Interviewer: The target is a DUF721 domain-containing protein from a Gammaproteobacteria bacterium.

Its sequence is: MKKISSFLPKHVINKQDLLTHINTQLNHILEDKLKTKVTITSIKDNILIVFCEDSSVATLMRFEKHRYLKLLNQNSRIKILDMKICI

The starting nanobody, numbered sequentially like the target, is: DVQLVESGGGLVHPGGSLRLSCAASGRPFSDLGFGWFRQAPGKDREFVAAIDRSGSSTYYADSVQGRFTISRDNDKNSVYLQMNSLKPEDTAVYYCAALAILYYSGGYTDEIYWGRGTQVTVSS

In silico complex, binder last:
Amino acid sequence: MKKISSFLPKHVINKQDLLTHINTQLNHILEDKLKTKVTITSIKDNILIVFCEDSSVATLMRFEKHRYLKLLNQNSRIKILDMKICI
Amino acid sequence: DVQLVESGGGLVHPGGSLRLSCAASGRPFSDLGFGWFRQAPGKDREFVAAIDRSGSSTYYADSVQGRFTISRDNDKNSVYLQMNSLKPEDTAVYYCAALAILYYSGGYTDEIYWGRGTQVTVSS
Repeated sequence: MKKISSFLPKHVINKQDLLTHINTQLNHILEDKLKTKVTITSIKDNILIVFCEDSSVATLMRFEKHRYLKLLNQNSRIKILDMKICI
Repeated sequence: DVQLVESGGGLVHPGGSLRLSCAASGRPFSDLGFGWFRQAPGKDREFVAAIDRSGSSTYYADSVQGRFTISRDNDKNSVYLQMNSLKPEDTAVYYCAALAILYYSGGYTDEIYWGRGTQVTVSS
């Protein structure tokens, strides 16, 4: 028996764990009121898909994207290449 | 290309008010979202306020919520930051920023343009 993770599909566990980790890191960076308005919903080709509550939050996130990417990559398990901001 | 020119900075006593202006040119004003950022000596540039392309949605940093108001005037191609109840910790160079979203097949890209900044000093 290898690892407990061999009982479940490896990419499913890894992706859910990865999303939780990155969302936690993002919430550490965000101001408190912004934490409930921004969520990373998926990762595709090392690009984060980020949903925002409304267009002003999206505008903020687009302005701050490069700063957030820099901070996230300092403690990232993977290299994060970009964020795609959605509403 | 978007060009941004800030004005309205100056010296003010604590509790005072200032209104910053930002004139935008180079792209249709209604296509742009805007924000105000600031940088105090020895600190990183930080977000202050954002307004979307329509002007209907605004967002403020916690440190300025209730004291500062961002607005836009499409007739004058200008964005404003009304700053009330100013504090010494609001002392910084204030920058106007514009956001253009360029759509292409299968996605989009964000382009950000920055003004040169205007100094705000709050001192007793």

Designer: All structures and binding effects here are computed predictions, not measurements.

Interviewer: Does a mutant with S57A, Y59A and Y104F bind better or worse than the starting design?

Designer: Much worse, by prediction. Binder S57 hydrogen-bonds to target S56, and binder Y59 lies against target K33, L34, S56, V57 and L60. Alanines remove that hydroxyl and ring, and no reliable binding pose emerges. Binder Y104 has no steady contact, so I suspect the alanines, though neither is isolated.

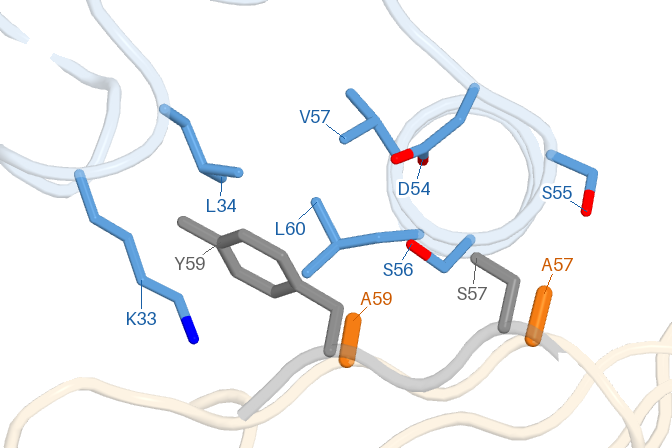
Y59A and S57A near target K33, L34, S56 and L60, with old side chains gray, new ones orange and target residues blue. In every panel, a dashed line is a polar contact in that particular model; the description keeps to bonds found in a majority of the models.

Interviewer: What's the verdict on S57T, Y59R and A97L?

Designer: Unfavorable: far weaker predicted binding. Besides altering those same two contact positions, this mutant enlarges binder A97, which sits against target F63. Crowding is plausible, but the complex is too uncertain to show it.

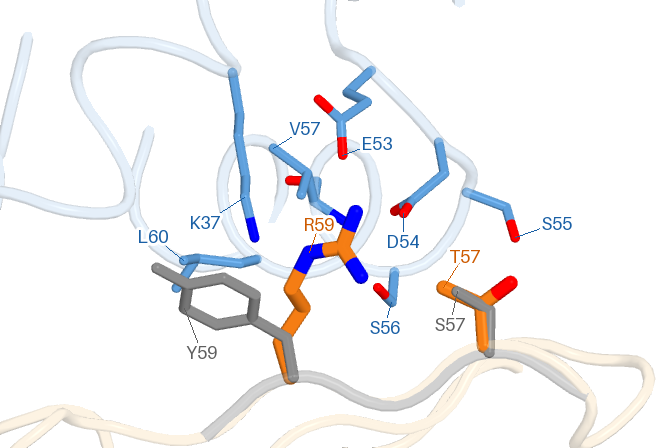
Y59R and S57T laid onto the earlier pose, near target K37, S56 and L60.

Interviewer: Does S57N bind more or less avidly?

Designer: Less avidly, in the model. The serine hydrogen-bonds to both the side chain and backbone of target S56. Asparagine still touches that residue but bonds to target S55 instead, apparently a poor exchange.

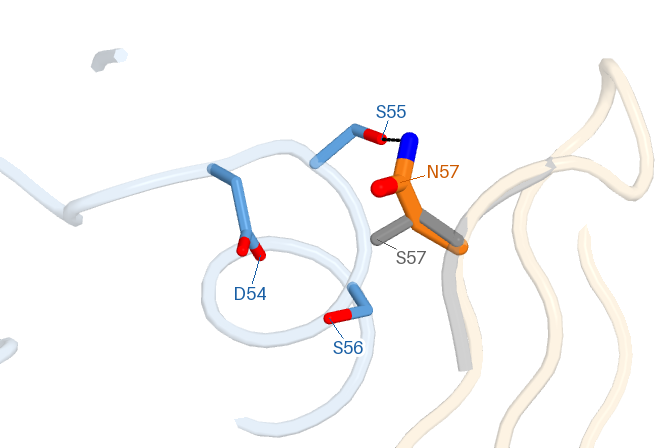
S57N beside target D54, S55 and S56.

Interviewer: A colleague thinks A97I binds more poorly. Is that so?

Designer: Yes, predicted binding is far poorer, with no dependable pose. Alanine's methyl group already reaches target F63, so a branched isoleucine probably takes up space the ring needs.

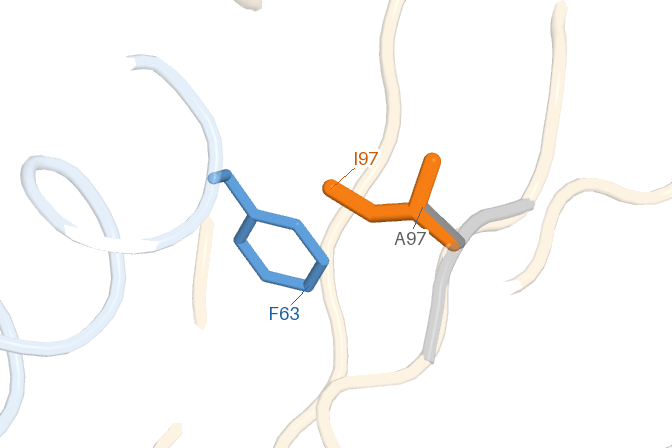
A97I laid onto the earlier pose, beside target F63.

Interviewer: What happens to binding with Y59R alone?

Designer: It is expected to go down. Arginine still meets target L34 and L60 and hydrogen-bonds to target S56, but gives up target K33 and V57 and brings a positive charge near target K37. Binder T58 also loses its backbone bond to target S56. A neutral ring seems better suited to this lysine-flanked hydrophobic patch.

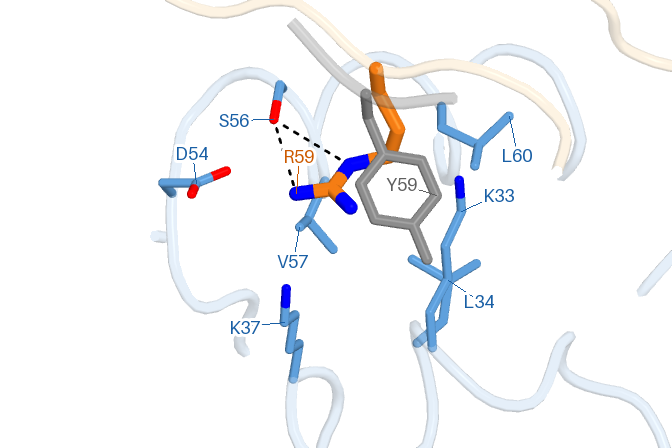
Y59R among target K33, L34, K37, S56 and L60.

Interviewer: I'm deciding whether to order A97N. Is it better or worse?

Designer: Worse; predicted binding drops sharply, and the binder cannot be placed with confidence. Asparagine is polar and isoleucine hydrophobic, yet both fare badly in place of the alanine touching target F63. That points to size as the shared problem.

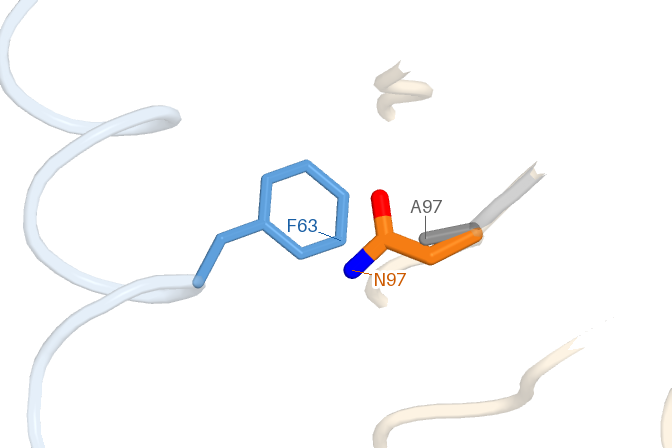
A97N laid onto the earlier pose, beside target F63.

Interviewer: What's the verdict on D52V, A98L and Y108F?

Designer: Strongly unfavorable in the prediction. Valine cannot make the hydrogen bond from binder D52 to target S55. Binder A98 only grazes target F63, as binder Y108 does target R62 and K84. Without a trustworthy pose for the mutant, I can't divide the blame.

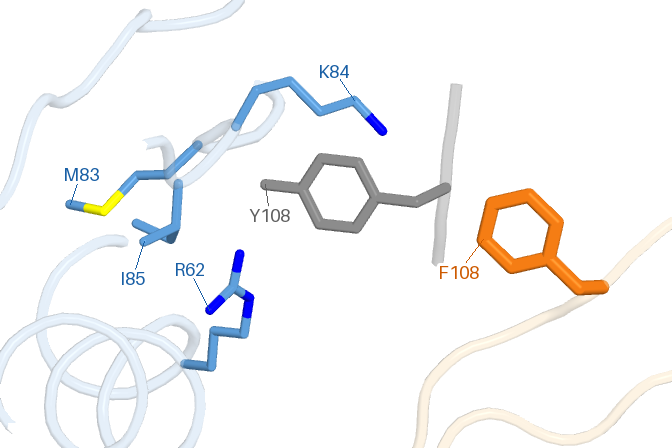
Y108F laid onto the earlier pose, near target R62 and K84.

Interviewer: Do Y59L, Y108F and D110P together make binding more or less avid?

Designer: Less avid, as computed. Leucine keeps much of the tyrosine's packing but misses target K33, and binder F108 finds no steady partner. Proline, being uncharged, loses the salt bridges from binder D110 to target R62 and K65. Either loss could contribute.

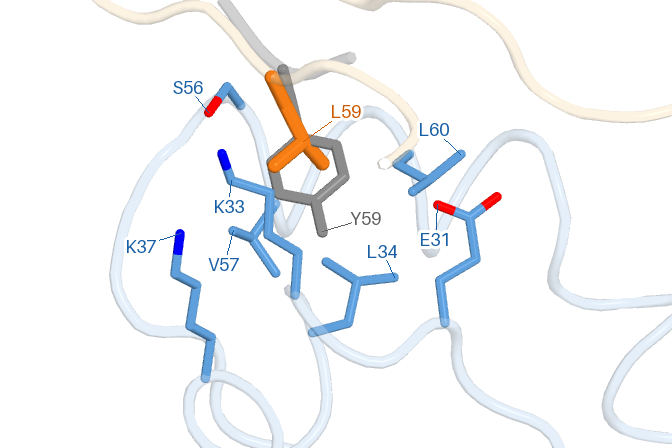
Y59L near target K33, L34, S56, V57 and L60.

Interviewer: My colleague expects weaker binding from Y59N. Does the prediction agree?

Designer: Yes, it predicts weaker binding. Asparagine hydrogen-bonds to target K33, but the tyrosine's broad packing disappears, along with the salt bridge from binder D62 to that lysine. A small polar group seems unable to replace the ring. The starting sequence remains the working design.

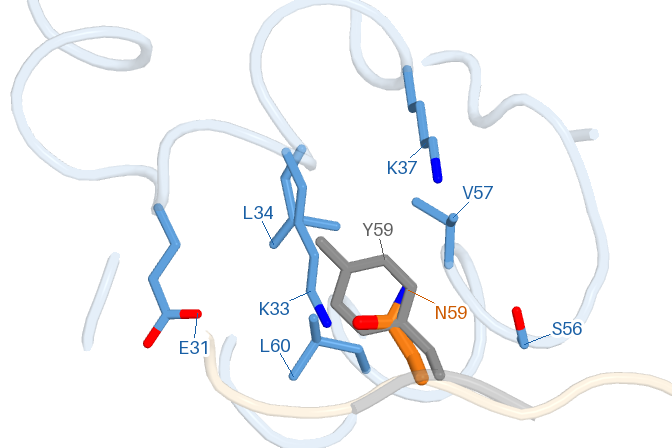
Y59N near target K33, L34, S56 and L60.

Interviewer: What happens with L99E, Y108W and D110E?

Designer: Predicted binding goes up, and this becomes the working design. Binder L99 packs against target T59, R62 and F63; glutamate stays against T59 and F63, adding a hydrogen bond to T59 and a salt bridge to R62. Where binder Y108 only brushes the surface, the larger tryptophan rests on target K84 and C86, with a backbone hydrogen bond to K84. Binder E110 keeps the salt bridge to target K65 but only packs against R62. This mutant alone can't tell us which substitution helps.

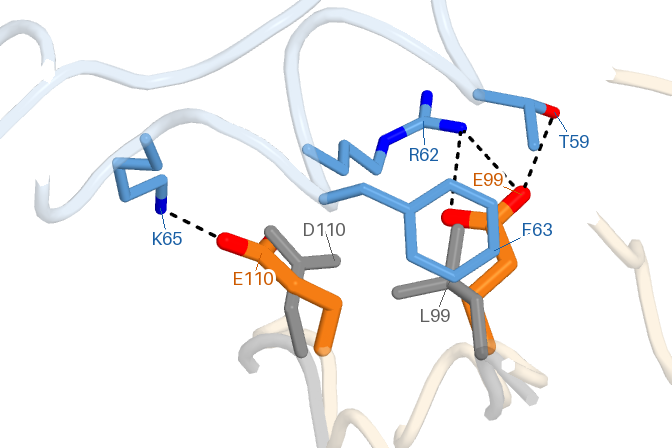
L99E and D110E with target T59, R62, F63 and K65.

Interviewer: On that background, what's the verdict on G35I, A97V and T109S?

Designer: Unfavorable: much weaker modelled binding and no reliable pose. Binder G35 and A97 both border target F63, so branched replacements may crowd its ring. Binder T109 only skims target K84, and its share is unknown.

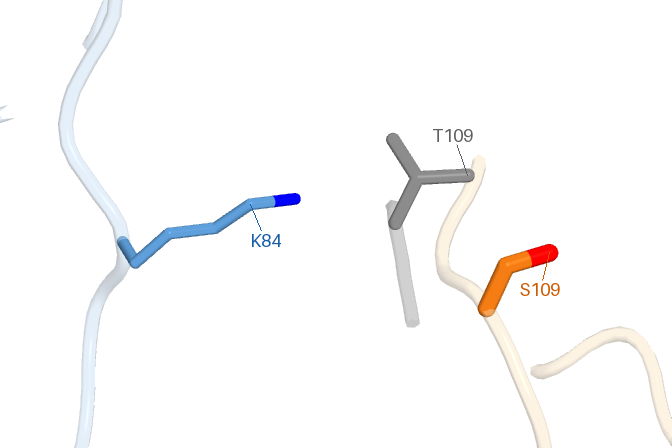
T109S laid onto the earlier pose, beside target K84.

Interviewer: Does G35A bind more or less avidly than the working design?

Designer: Far less avidly, by prediction. Alanine packs against target F63, which glycine hardly reaches, and binder E99 gains packing against target R62. Elsewhere, hydrogen bonds vanish between binder S57 and target D54, and between binder Q65 and target K33. These contacts don't readily explain so large a drop.

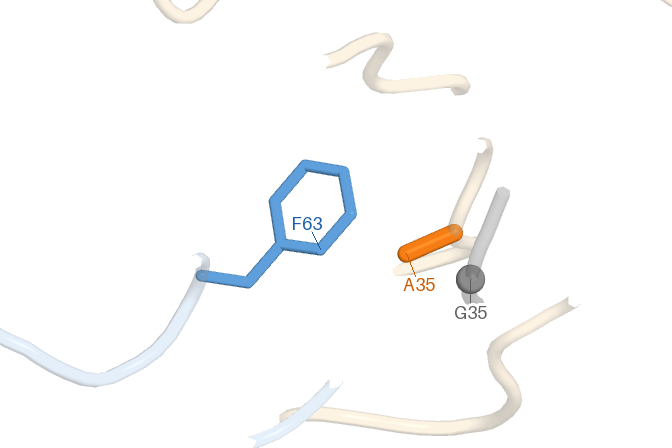
G35A beside target F63.

Interviewer: Is it true, as my colleague thinks, that S57T, T58Y and I112L bind more poorly?

Designer: Yes, far more poorly in the model. Binder S57 hydrogen-bonds to target D54 and S56, the backbone of binder T58 bonds to S56, and binder I112 touches target F63. Added bulk or altered branching could disturb either site, but the new contacts are too uncertain to read.

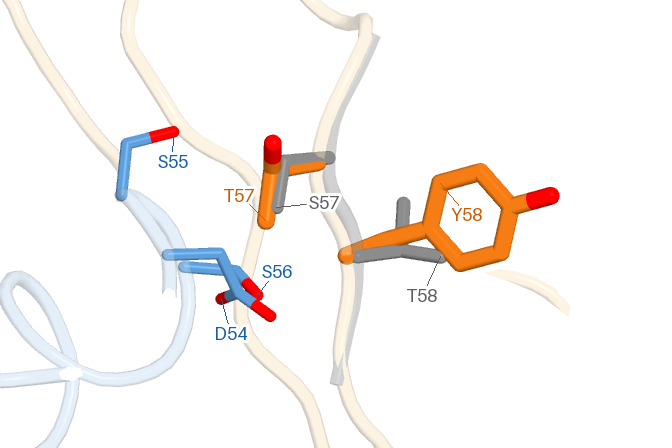
S57T and T58Y laid onto the earlier pose, near target D54, S55 and S56.

Interviewer: What happens with G33S, G35A and S57G?

Designer: Binding is predicted to rise, so all three join the working design. Binder S33 lightly touches target T59 as well as F63, and binder A35 packs against F63. Glycine at 57 gives up the serine's hydrogen bonds, and binder T58 and Q65 lose theirs. Meanwhile, binder Y59 gains a hydrogen bond to target E31, and binder F47 replaces F37 against target E64. Since G35A alone fares so badly, context matters; perhaps the flexible glycine lets the interface settle around the added methyl.

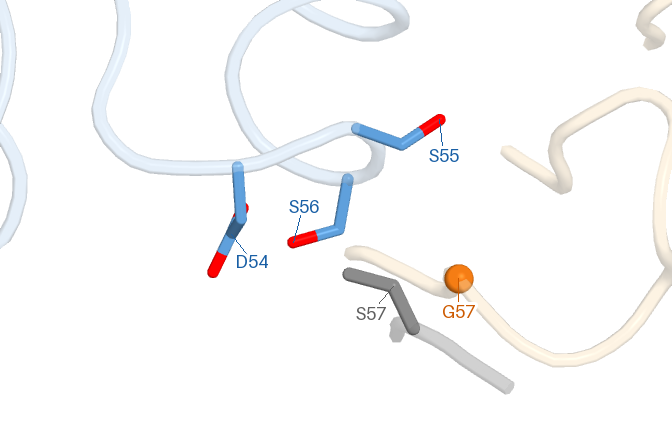
S57G beside target D54, S55 and S56.

Interviewer: If I order A50N with W108Q and E110F, should I expect better or worse binding?

Designer: Much worse is the prediction. Binder N50 gains a hydrogen bond to the backbone of target S56, but glutamine loses the tryptophan's hold on target K84. Phenylalanine still touches target R62, yet cannot form the salt bridges that binder E110 now makes with target R62 and K65. Those losses may outweigh the gains.

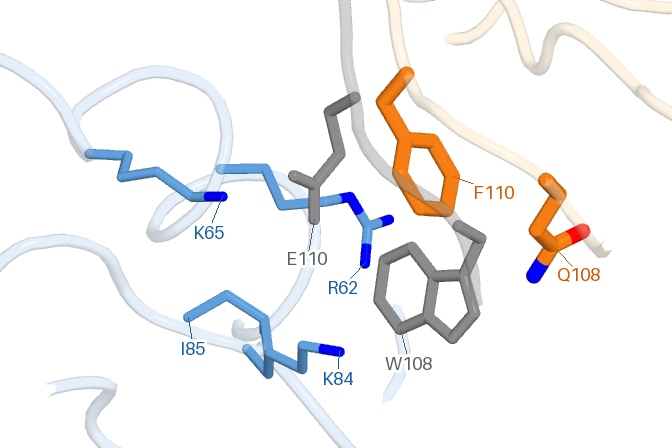
E110F and W108Q near target R62, K65 and K84.

Interviewer: What's the verdict on S33T, A98G and E110H?

Designer: Very unfavorable for computed binding, with no convincing pose. Binder S33 and A98 make only glancing contacts, whereas binder E110 pairs with target R62 and K65. Histidine lacks the negative charge, a plausible cause, though the other substitutions could alter loop shape.

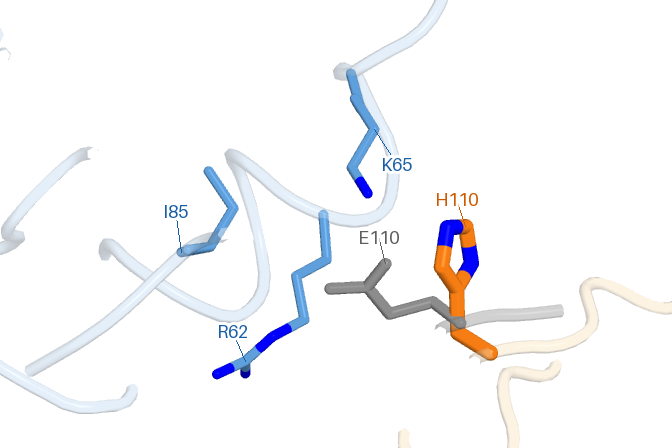
E110H laid onto the earlier pose, near target R62 and K65.

Interviewer: Does E99L bind more or less avidly?

Designer: More avidly, by prediction, so the original leucine returns to the working design. On this background, glutamate packs against target R62 and F63 without its earlier salt bridge or hydrogen bond. Leucine touches the same residues, probably avoiding the cost of partly burying a charge. Binder T58 also regains its backbone bond to target S56.

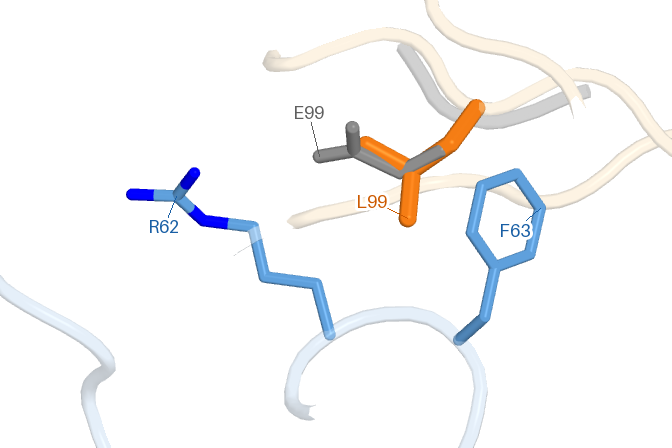
E99L beside target R62 and F63.

Interviewer: My colleague thinks A35I, I51F and D52Y weaken binding. Do they?

Designer: Yes, greatly, according to the model, which finds no secure placement. Binder A35 sits against target F63, binder I51 grazes target T59, and binder D52 hydrogen-bonds to target S55. Every replacement is larger, so crowding is a reasonable guess.

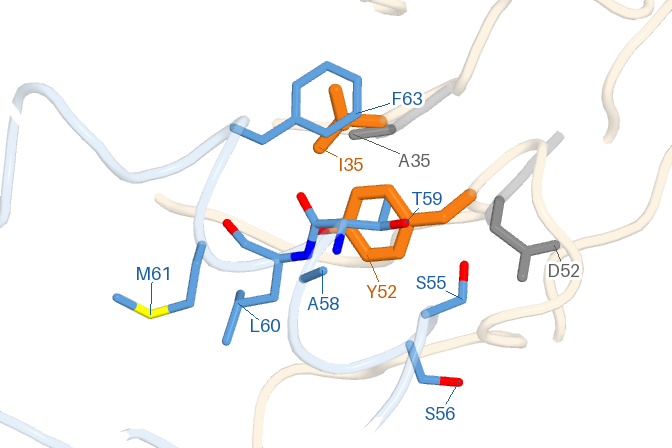
D52Y and A35I laid onto the earlier pose, near target S55, T59 and F63.

Interviewer: What happens with S33L, A97V and L99F?

Designer: Predicted binding falls steeply, and the pose is unresolved. All three binder positions adjoin target F63, and all grow. That fits the other enlargements at 97, without singling it out.

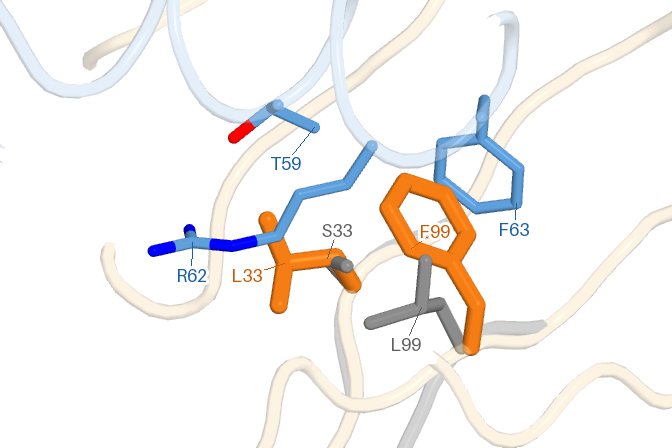
L99F and S33L laid onto the earlier pose, near target T59, R62 and F63.

Interviewer: Which design is best overall?

Designer: The one carrying G33S, G35A, S57G, Y108W and D110E. It is predicted to bind far better than the start, with a confidently modelled interface.

Its sequence is: DVQLVESGGGLVHPGGSLRLSCAASGRPFSDLSFAWFRQAPGKDREFVAAIDRSGSGTYYADSVQGRFTISRDNDKNSVYLQMNSLKPEDTAVYYCAALAILYYSGGWTEEIYWGRGTQVTVSS

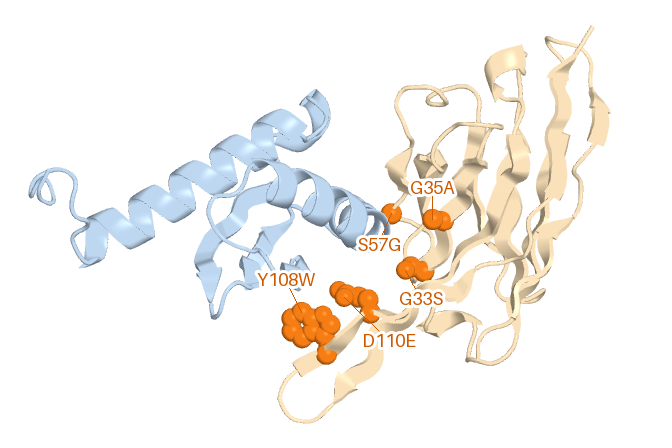
The final complex, with the target pale blue, the binder pale orange and side chains that differ from the start as orange spheres.

Interviewer: What does this target want from a binder?

Designer: The predictions favor a hydrophobic pocket for target F63, lined by binder A35, F37, A97, L99 and I112. Position 97 does best kept small, and alanine at 35 is favored only alongside S33 and G57.

They also favor tyrosine at binder 59, covering target K33, L34 and L60, with binder F47 against target L60 and E64. Binder D52 bonds to target S55, the T58 backbone to target S56, and binder D62 and the Y60 backbone to target K33. An acidic side chain at binder 110 complements target R62 and K65, and tryptophan at 108 covers target K84 and C86, though evidence for both comes from combined substitutions.

The predictions disfavor extra bulk around target F63, arginine or asparagine at binder 59, asparagine at 57, and combinations that remove the negative charge at 110.